Target, a bacterial C_GCAxxG_C_C family protein: MNIEERAAQAAAWKAAGQCNCAQAVLKAFEDKLPVDADTLMKLGAGYAAGMGCMESTCGALIGAVMVAGAATDGKGTPRISKELLQNFQEKCGATICKDLKGVETGAPLCPCPQCVRNAVLALGEVLGE

Starting design, a 94-residue minibinder: GKPVSKEKLDSLKKKIEELFDEILSSKEVSPGKKQNIDEVEILFSRIVANAKEKGKTKKEFAKILENFQDHKIDLLGNEEFAKEFKEIVKKFLQ

Predicted starting complex, target first:
Amino acid sequence: MNIEERAAQAAAWKAAGQCNCAQAVLKAFEDKLPVDADTLMKLGAGYAAGMGCMESTCGALIGAVMVAGAATDGKGTPRISKELLQNFQEKCGATICKDLKGVETGAPLCPCPQCVRNAVLALGEVLGE
Amino acid sequence: GKPVSKEKLDSLKKKIEELFDEILSSKEVSPGKKQNIDEVEILFSRIVANAKEKGKTKKEFAKILENFQDHKIDLLGNEEFAKEFKEIVKKFLQ
């Protein structure tokens, strides 16, 4: 599955309510990770809605950082995480849940399925896929 | 204009939370839709809290609610819920 197909699938899972943003990104890469699908869903579960308060980092970006950590065996992760964050921010316009969901205006800066898509695309760009 | 009173915002939030509780308890709504509806309720709660913190006027808050309706409530795929939500908001803004 190429990166565009992974991004589309992850966005669809989020839109259907089958996954939160972090879970969707993690599940999109389950075939490449040394962690089974049920464990990935549990690890990602707590990041919904900016950890329930919308004040934290978007769960999609967190999921991408987790994928990168697993894919690189935990090596070089601070630099890779910075690159992911910068890429995600350029695509979405922000990194914090409340800003992306538009708490101030009522209108999303970047809808959640698109944030998920952009996080997967960021992984492909930063990791060379 | 002047900020919407915190008391009025709390009353609106309570009425809307009751509406969300009804749809989230429905056996006719799929688990996936309930997860999305639950996240929309969290967003609504945060919008109300932000309006209280920032002292949003009635005019400003009306626009915020219109955006929220257009981008979230109308897209949930439940026409009756959306109609009930809008009626509560309409009465609040009168």

All structures and binding effects described here are computed, not measured, and may be mistaken.

The binder meets the target with helices 2 and 3 and the loop between them. Helix 2 runs from target K14 and A15, across the loop residues A49, M54 and E55, to target V103 and E104. Its middle, binder I42, L43, R46 and I47, covers the nonpolar surface of target A49, M54 and V103, while binder N50, K54 and K56 gather around the acidic target E104. Helix 3 follows the target from T105 into the loop G106 to P108. All replacements are in the binder, and each variant is compared with the parent, the best design so far.

## Variant 1: I37A

I37A is predicted to be neutral, and the starting design remains the parent. Neither isoleucine nor alanine keeps a contact with the target from this helix 2 position, which probably explains why trimming the side chain matters little.

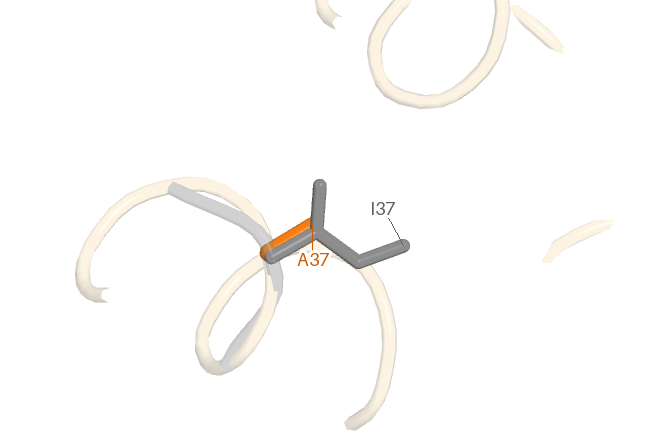
I37A, with no target residue near enough to draw; close-ups show the old side chain in gray, the new one in orange and target residues in blue. Here and below, any dashes link polar atoms that lie close in one sampled model; a bond that most other predictions lack is treated as absent in the text.

## Variant 2: K56L

K56L ranks far worse and is dropped. The lysine reaches from the binder's loop to form a salt bridge with target E104. Leucine has no charge to offer that carboxylate, and the binder can no longer be placed reliably, suggesting that this pairing helps anchor the interface.

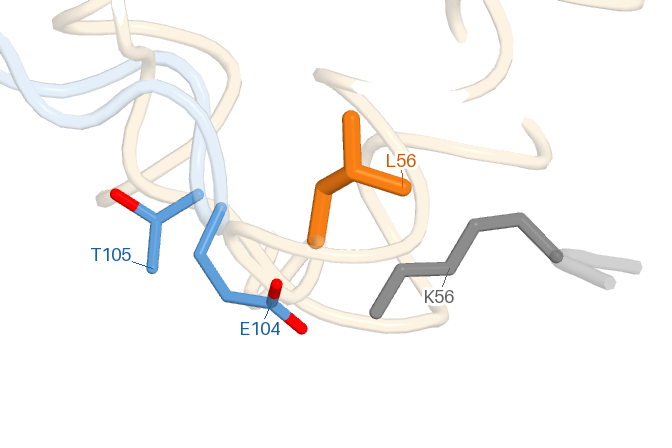
K56L laid onto the parent's pose, beside target E104 and T105.

## Variant 3: G32P, L43W, K56H, I64L

Together, G32P, L43W, K56H and I64L are predicted to be strongly deleterious. No dependable binding geometry emerges, so only the parent's contacts offer clues. Histidine, short and mostly uncharged, is probably a poor substitute for lysine opposite target E104. Proline may also distort helix 2, tryptophan adds bulk by target M54, and I64L reshapes the contact with target T105. Their effects cannot be separated.

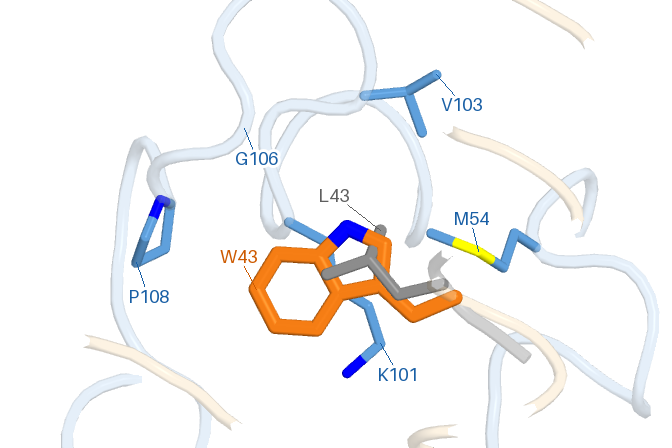
L43W with target M54, K101, V103, G106 and P108.

## Variant 4: Q35V, I42F, N50V, K54R

The helix 2 set Q35V, I42F, N50V and K54R ranks far below the parent, and its placement is uncertain. In the parent, Q35 only grazes the target, I42 rests against target A49 and M54, and N50 and K54 make polar contacts with target E104. Valine cannot supply the side-chain hydrogen bond of N50, and phenylalanine may crowd the space of I42, but neither cause is isolated.

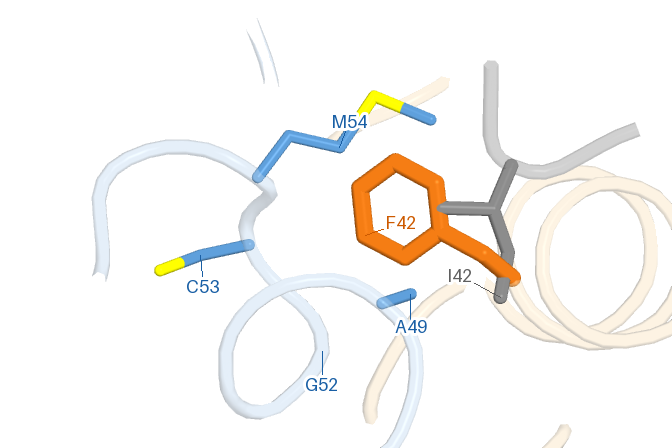
I42F with target A49, G52, C53 and M54.

## Variant 5: N67F

N67F is expected to reduce affinity sharply. On helix 3, the asparagine hydrogen-bonds to the backbone of target T105 and lies against G106 and A107. Phenylalanine keeps the surface contact but has no group to make the bond, and binder K54 also loses its salt bridge to target E104. This stretch of target backbone appears to need a polar partner.

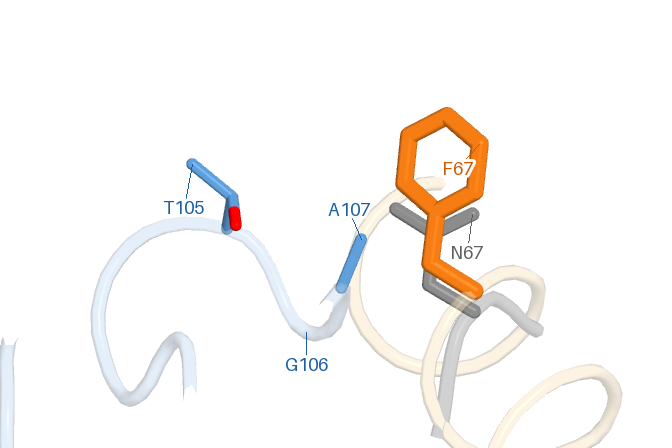
N67F with target T105, G106 and A107.

## Variant 6: Q35Y, L43I, K56R, F68Q

With Q35Y, L43I, K56R and F68Q, the design is predicted to bind far worse. It finds no convincing position on the target, leaving the cause open. L43I brings a beta-branched side chain beside target M54, and K56R keeps the charge facing target E104 but changes its geometry. Binder F68 bonds to target G106 through its backbone, so losing the ring might act indirectly, through the seating of helix 3.

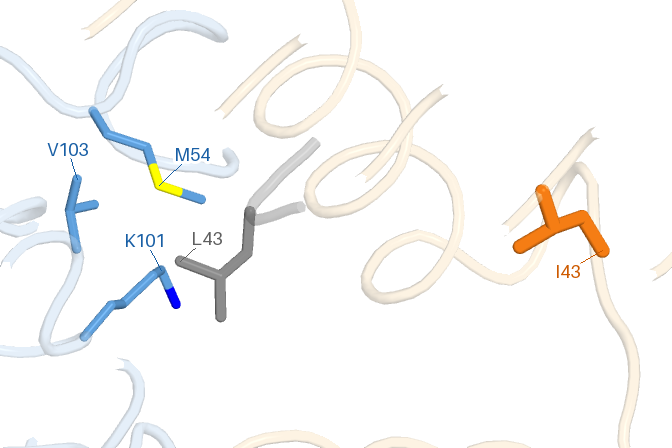
L43I laid onto the parent's pose, with target M54, K101 and V103.

## Variant 7: E39D

E39D ranks level with the parent and is not adopted. Aspartate is shorter by a methylene, yet it still reaches from helix 2 to form the salt bridge with target K14. Charge seems to matter more here than exact length.

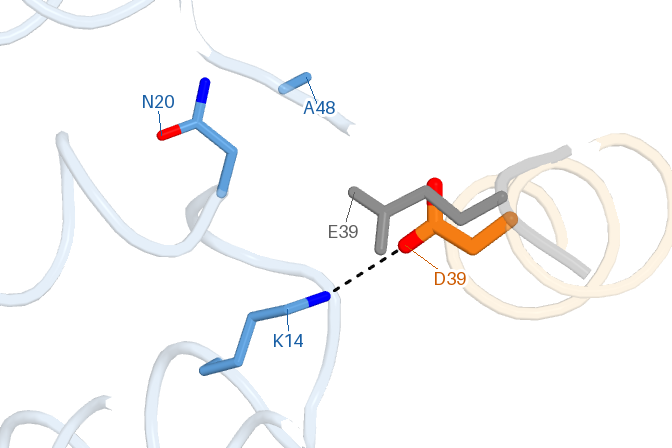
E39D with target K14, N20 and A48.

## Variant 8: G32L, L43F, N50H, I64Y

Combining G32L, L43F, N50H and I64Y is predicted to destabilize the complex greatly. New contacts do form: binder L32 meets target Q18, F43 reaches target K101, and Y64 hydrogen-bonds to the backbone of target V103. However, target E104 loses its hydrogen bond from position 50 and its salt bridge with binder K54, and binder I47 leaves target V103. The larger side chains may gain their contacts at the expense of more valuable ones.

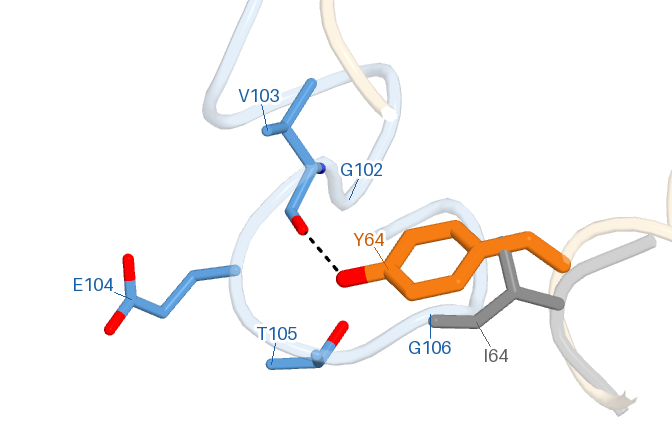
I64Y, with the old binder laid onto the new pose, beside target G102 through G106.

## Variant 9: G32Q, I47Y, N50Y, I64L

G32Q, I47Y, N50Y and I64L together rank far worse. The binder shifts, with Q32 against target Q18 and Q35 hydrogen-bonded to target N20 and Q23. At the other end of helix 2, Y50 bonds to the backbone of target E104, but binder K54 and K56 both lose their salt bridges to it, and L64 makes only glancing contact. The tyrosines plausibly push this end out of register, though neither is tested alone.

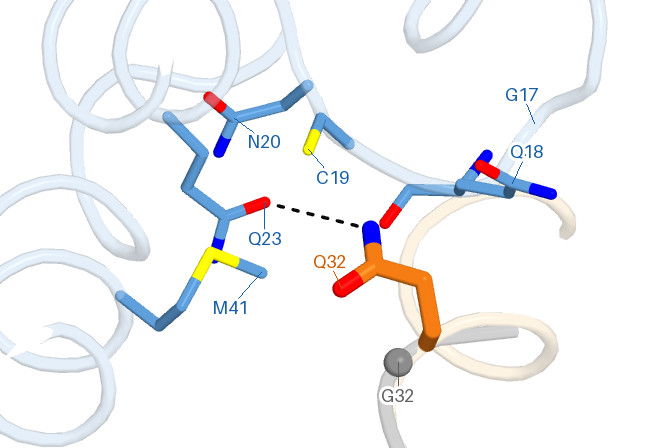
G32Q, with the old binder laid onto the new pose, near target G17, Q18, N20 and Q23.

## Variant 10: Q35R, N36L, E41L, I64V

Q35R, N36L, E41L and I64V are jointly predicted to be beneficial, and this variant becomes the parent. Early in helix 2, R35 hydrogen-bonds to the backbone of target G17, while L36 gives up the asparagine's bond to target A15 and settles against G17. Position 41 has no lasting target contact before or after. The smaller V64 stays against target T105, and binder K56 adds a hydrogen bond to the backbone of target E104. A closer fit, or leucine's preference for helices, could contribute, but no single replacement can take the credit.

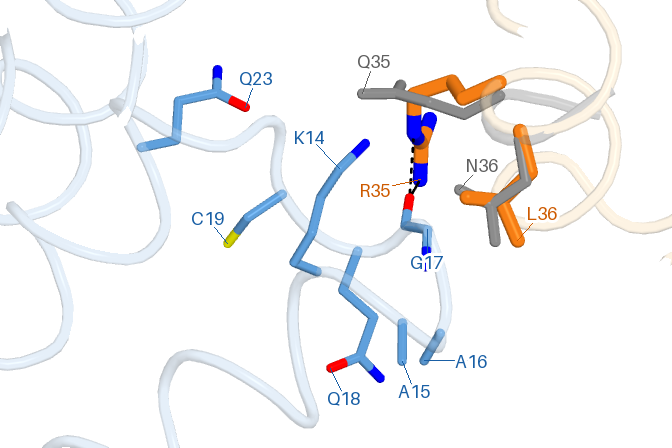
N36L and Q35R near target K14, A15, G17 and Q18.

## Variant 11: K72Y

K72Y is expected to enhance affinity and is carried forward into the parent. The lysine on helix 3 has no persistent target contact. Tyrosine lays its ring against target P108 and hydrogen-bonds to the backbone of target K101, and binder L43 now also touches target V103. Aromatic rings pair well with proline, so the gain likely comes from extending the interface while preserving what is already there.

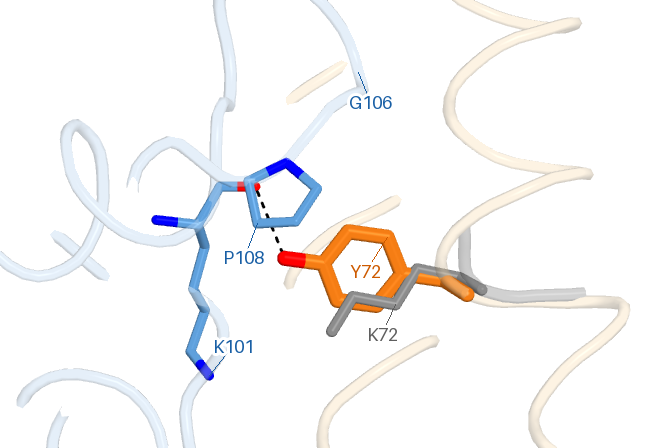
K72Y with target K101, G106 and P108.

## Variant 12: E39R

E39R ranks far worse than the new parent and yields no trustworthy bound arrangement. The glutamate's salt bridge with target K14 is impossible for arginine, which would put like charges together. Given the neutral result for aspartate, position 39 appears to need an acid.

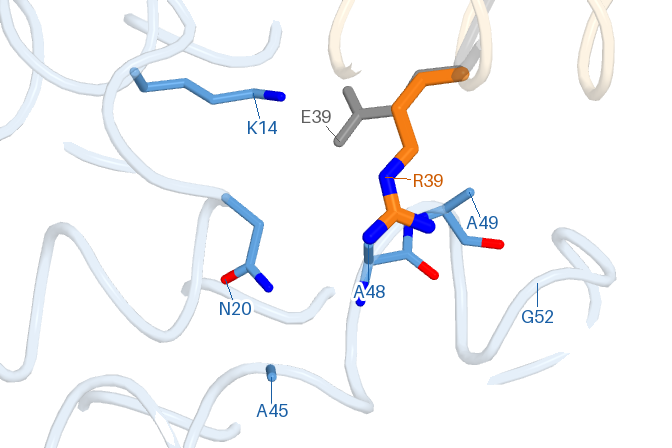
E39R laid onto the parent's pose, near target K14, N20, A48 and A49.

## Variant 13: G32N, R46I, K63T, N67Y

A large loss of affinity is predicted for G32N, R46I, K63T and N67Y. The parent's R46 forms a salt bridge with target E55 and a hydrogen bond to the backbone of C53. Isoleucine retains contact with target M54 and V103 and removes a positive charge near target K98, but forfeits those polar bonds. Binder Y67 loses the bond to target T105, as F67 does. These losses probably outweigh the new contact of N32 with target G17 and Q18; position 63 stays marginal.

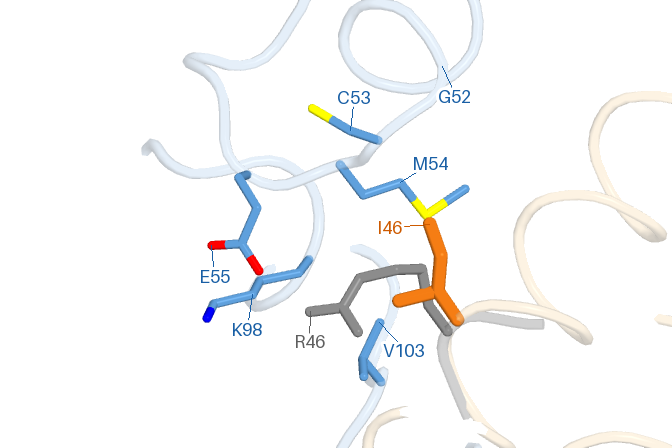
R46I with target C53, M54, E55, K98 and V103.

## Variant 14: L36S, K56L, V64E, Y72F

The set L36S, K56L, V64E and Y72F is predicted to be highly deleterious, with no reliable placement. K56L, very costly alone in the starting design, may be enough to explain this. In addition, E64 would bring an acid near target E104, F72 lacks the hydroxyl to bond with target K101, and S36 offers target G17 less surface.

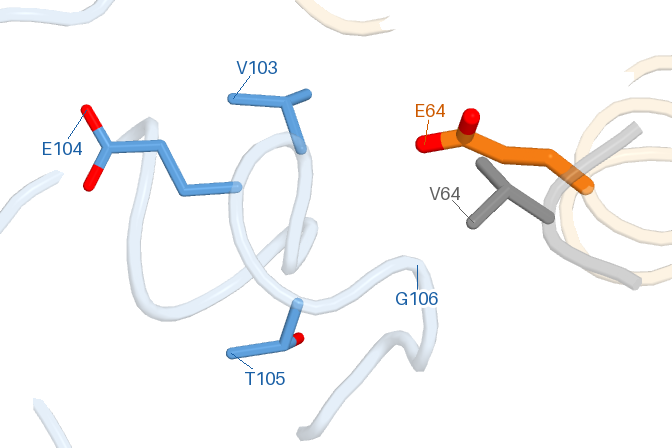
V64E with target V103, E104, T105 and G106.

## Variant 15: L43Y

L43Y leaves predicted binding about unchanged, so the parent keeps leucine. Tyrosine holds the contacts with target M54 and K101 but loses V103. This central helix 2 position can evidently accommodate a ring, which cautions against blaming L43F for the result of variant 8.

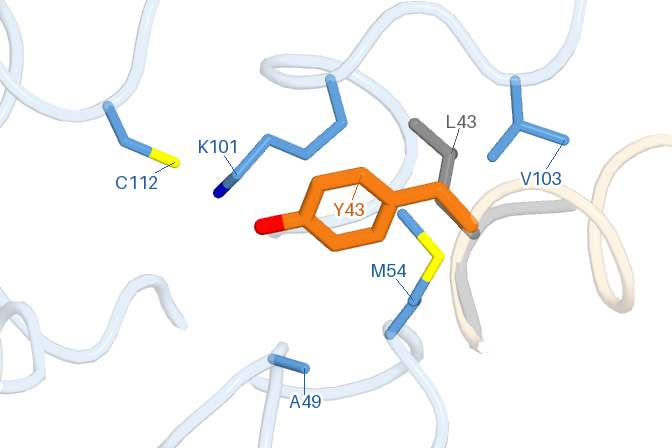
L43Y with target A49, M54, K101, V103 and C112.

## Variant 16: G32Y, R35L, I47Y, V64Y

The variant carrying G32Y, R35L, I47Y and V64Y is predicted to bind much worse. Binder Y32 meets target G17 and Q18, L35 loses the bond to G17, Y47 sits against target E104 instead of V103, and Y64 covers target T105 and G106. Meanwhile, binder I42, R46 and N50 lose contact with target A49, M54 and V103, respectively. The added rings may be levering helix 2 off the nonpolar patch.

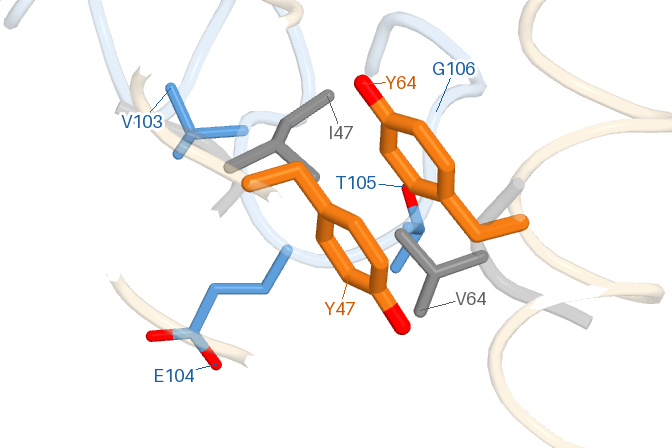
V64Y and I47Y with target V103 through G106.

## Variant 17: I47W

I47W is predicted to destabilize the complex severely. Tryptophan still touches target V103, reaches G106 and hydrogen-bonds to the backbone of G102. Yet target E104 loses its hydrogen bond with binder N50 and its salt bridge with binder K56. Bulk at this helix 2 position seems to disturb neighboring contacts, consistent with both variants containing I47Y.

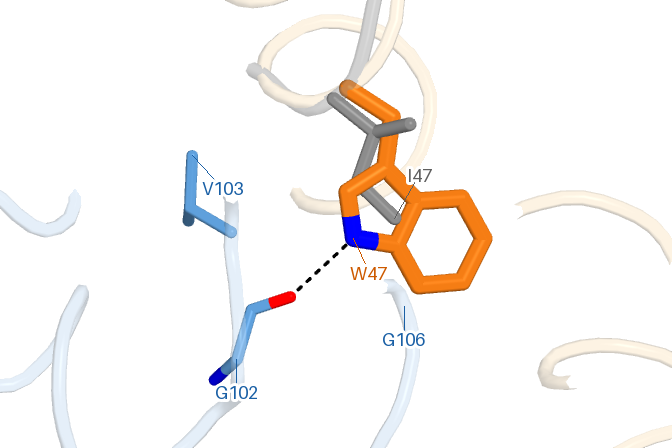
I47W with target G102, V103 and G106.

## Variant 18: R35E

R35E ranks about the same as the parent, which is retained. Glutamate loses the arginine's hydrogen bond to the backbone of target G17 and only brushes that residue. Tolerance of a charge reversal suggests that this bond contributes little, and that Q35R is unlikely to be the main source of the gain in variant 10.

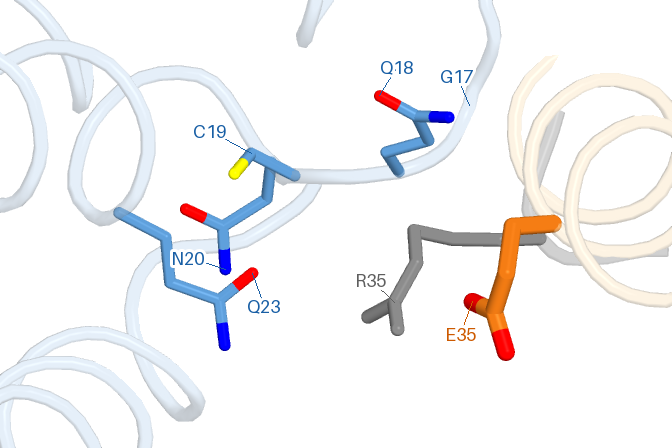
R35E with target G17, Q18, C19, N20 and Q23.

## Final design

The best design is variant 11, which carries Q35R, N36L, E41L, I64V and K72Y and ranks better than the start. Its interface is predicted with confidence.

Final sequence: GKPVSKEKLDSLKKKIEELFDEILSSKEVSPGKKRLIDEVLILFSRIVANAKEKGKTKKEFAKVLENFQDHYIDLLGNEEFAKEFKEIVKKFLQ

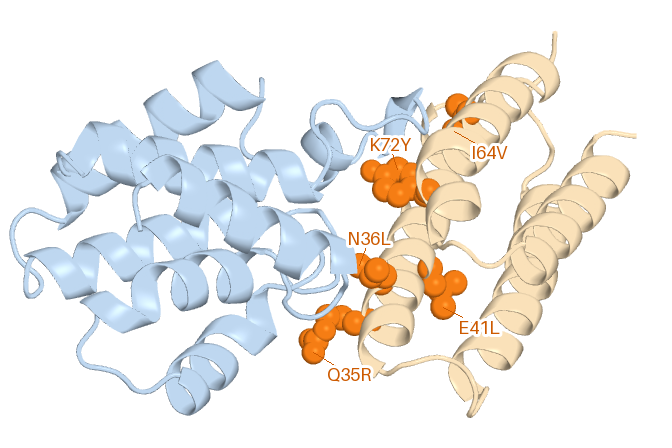
The final complex, with the target in pale blue, the binder in pale orange and side chains that differ from the start as orange spheres.

## What the target wants

On binder helix 2, the predictions favor an acid at 39 for target K14, and nonpolar side chains at 42, 43 and 47 over target A49, M54 and V103. Position 43 accepts tyrosine, whereas 47 is best kept compact. Arginine at 46 offers both nonpolar contact and a charge for target E55, though it is never tested alone. Target E104 is best served by binder N50, K54 and K56, with the most direct evidence for K56.

On helix 3, the predictions favor a small aliphatic residue at 64 against target T105, asparagine at 67 for that residue's backbone, and tyrosine at 72 for target K101 and P108. Binder positions 35 and 37 appear more forgiving.

They disfavor a positive charge at 39, an uncharged residue at 56, aromatic rings at 47 or 67, and added bulk that gains new contacts while breaking those around target E104.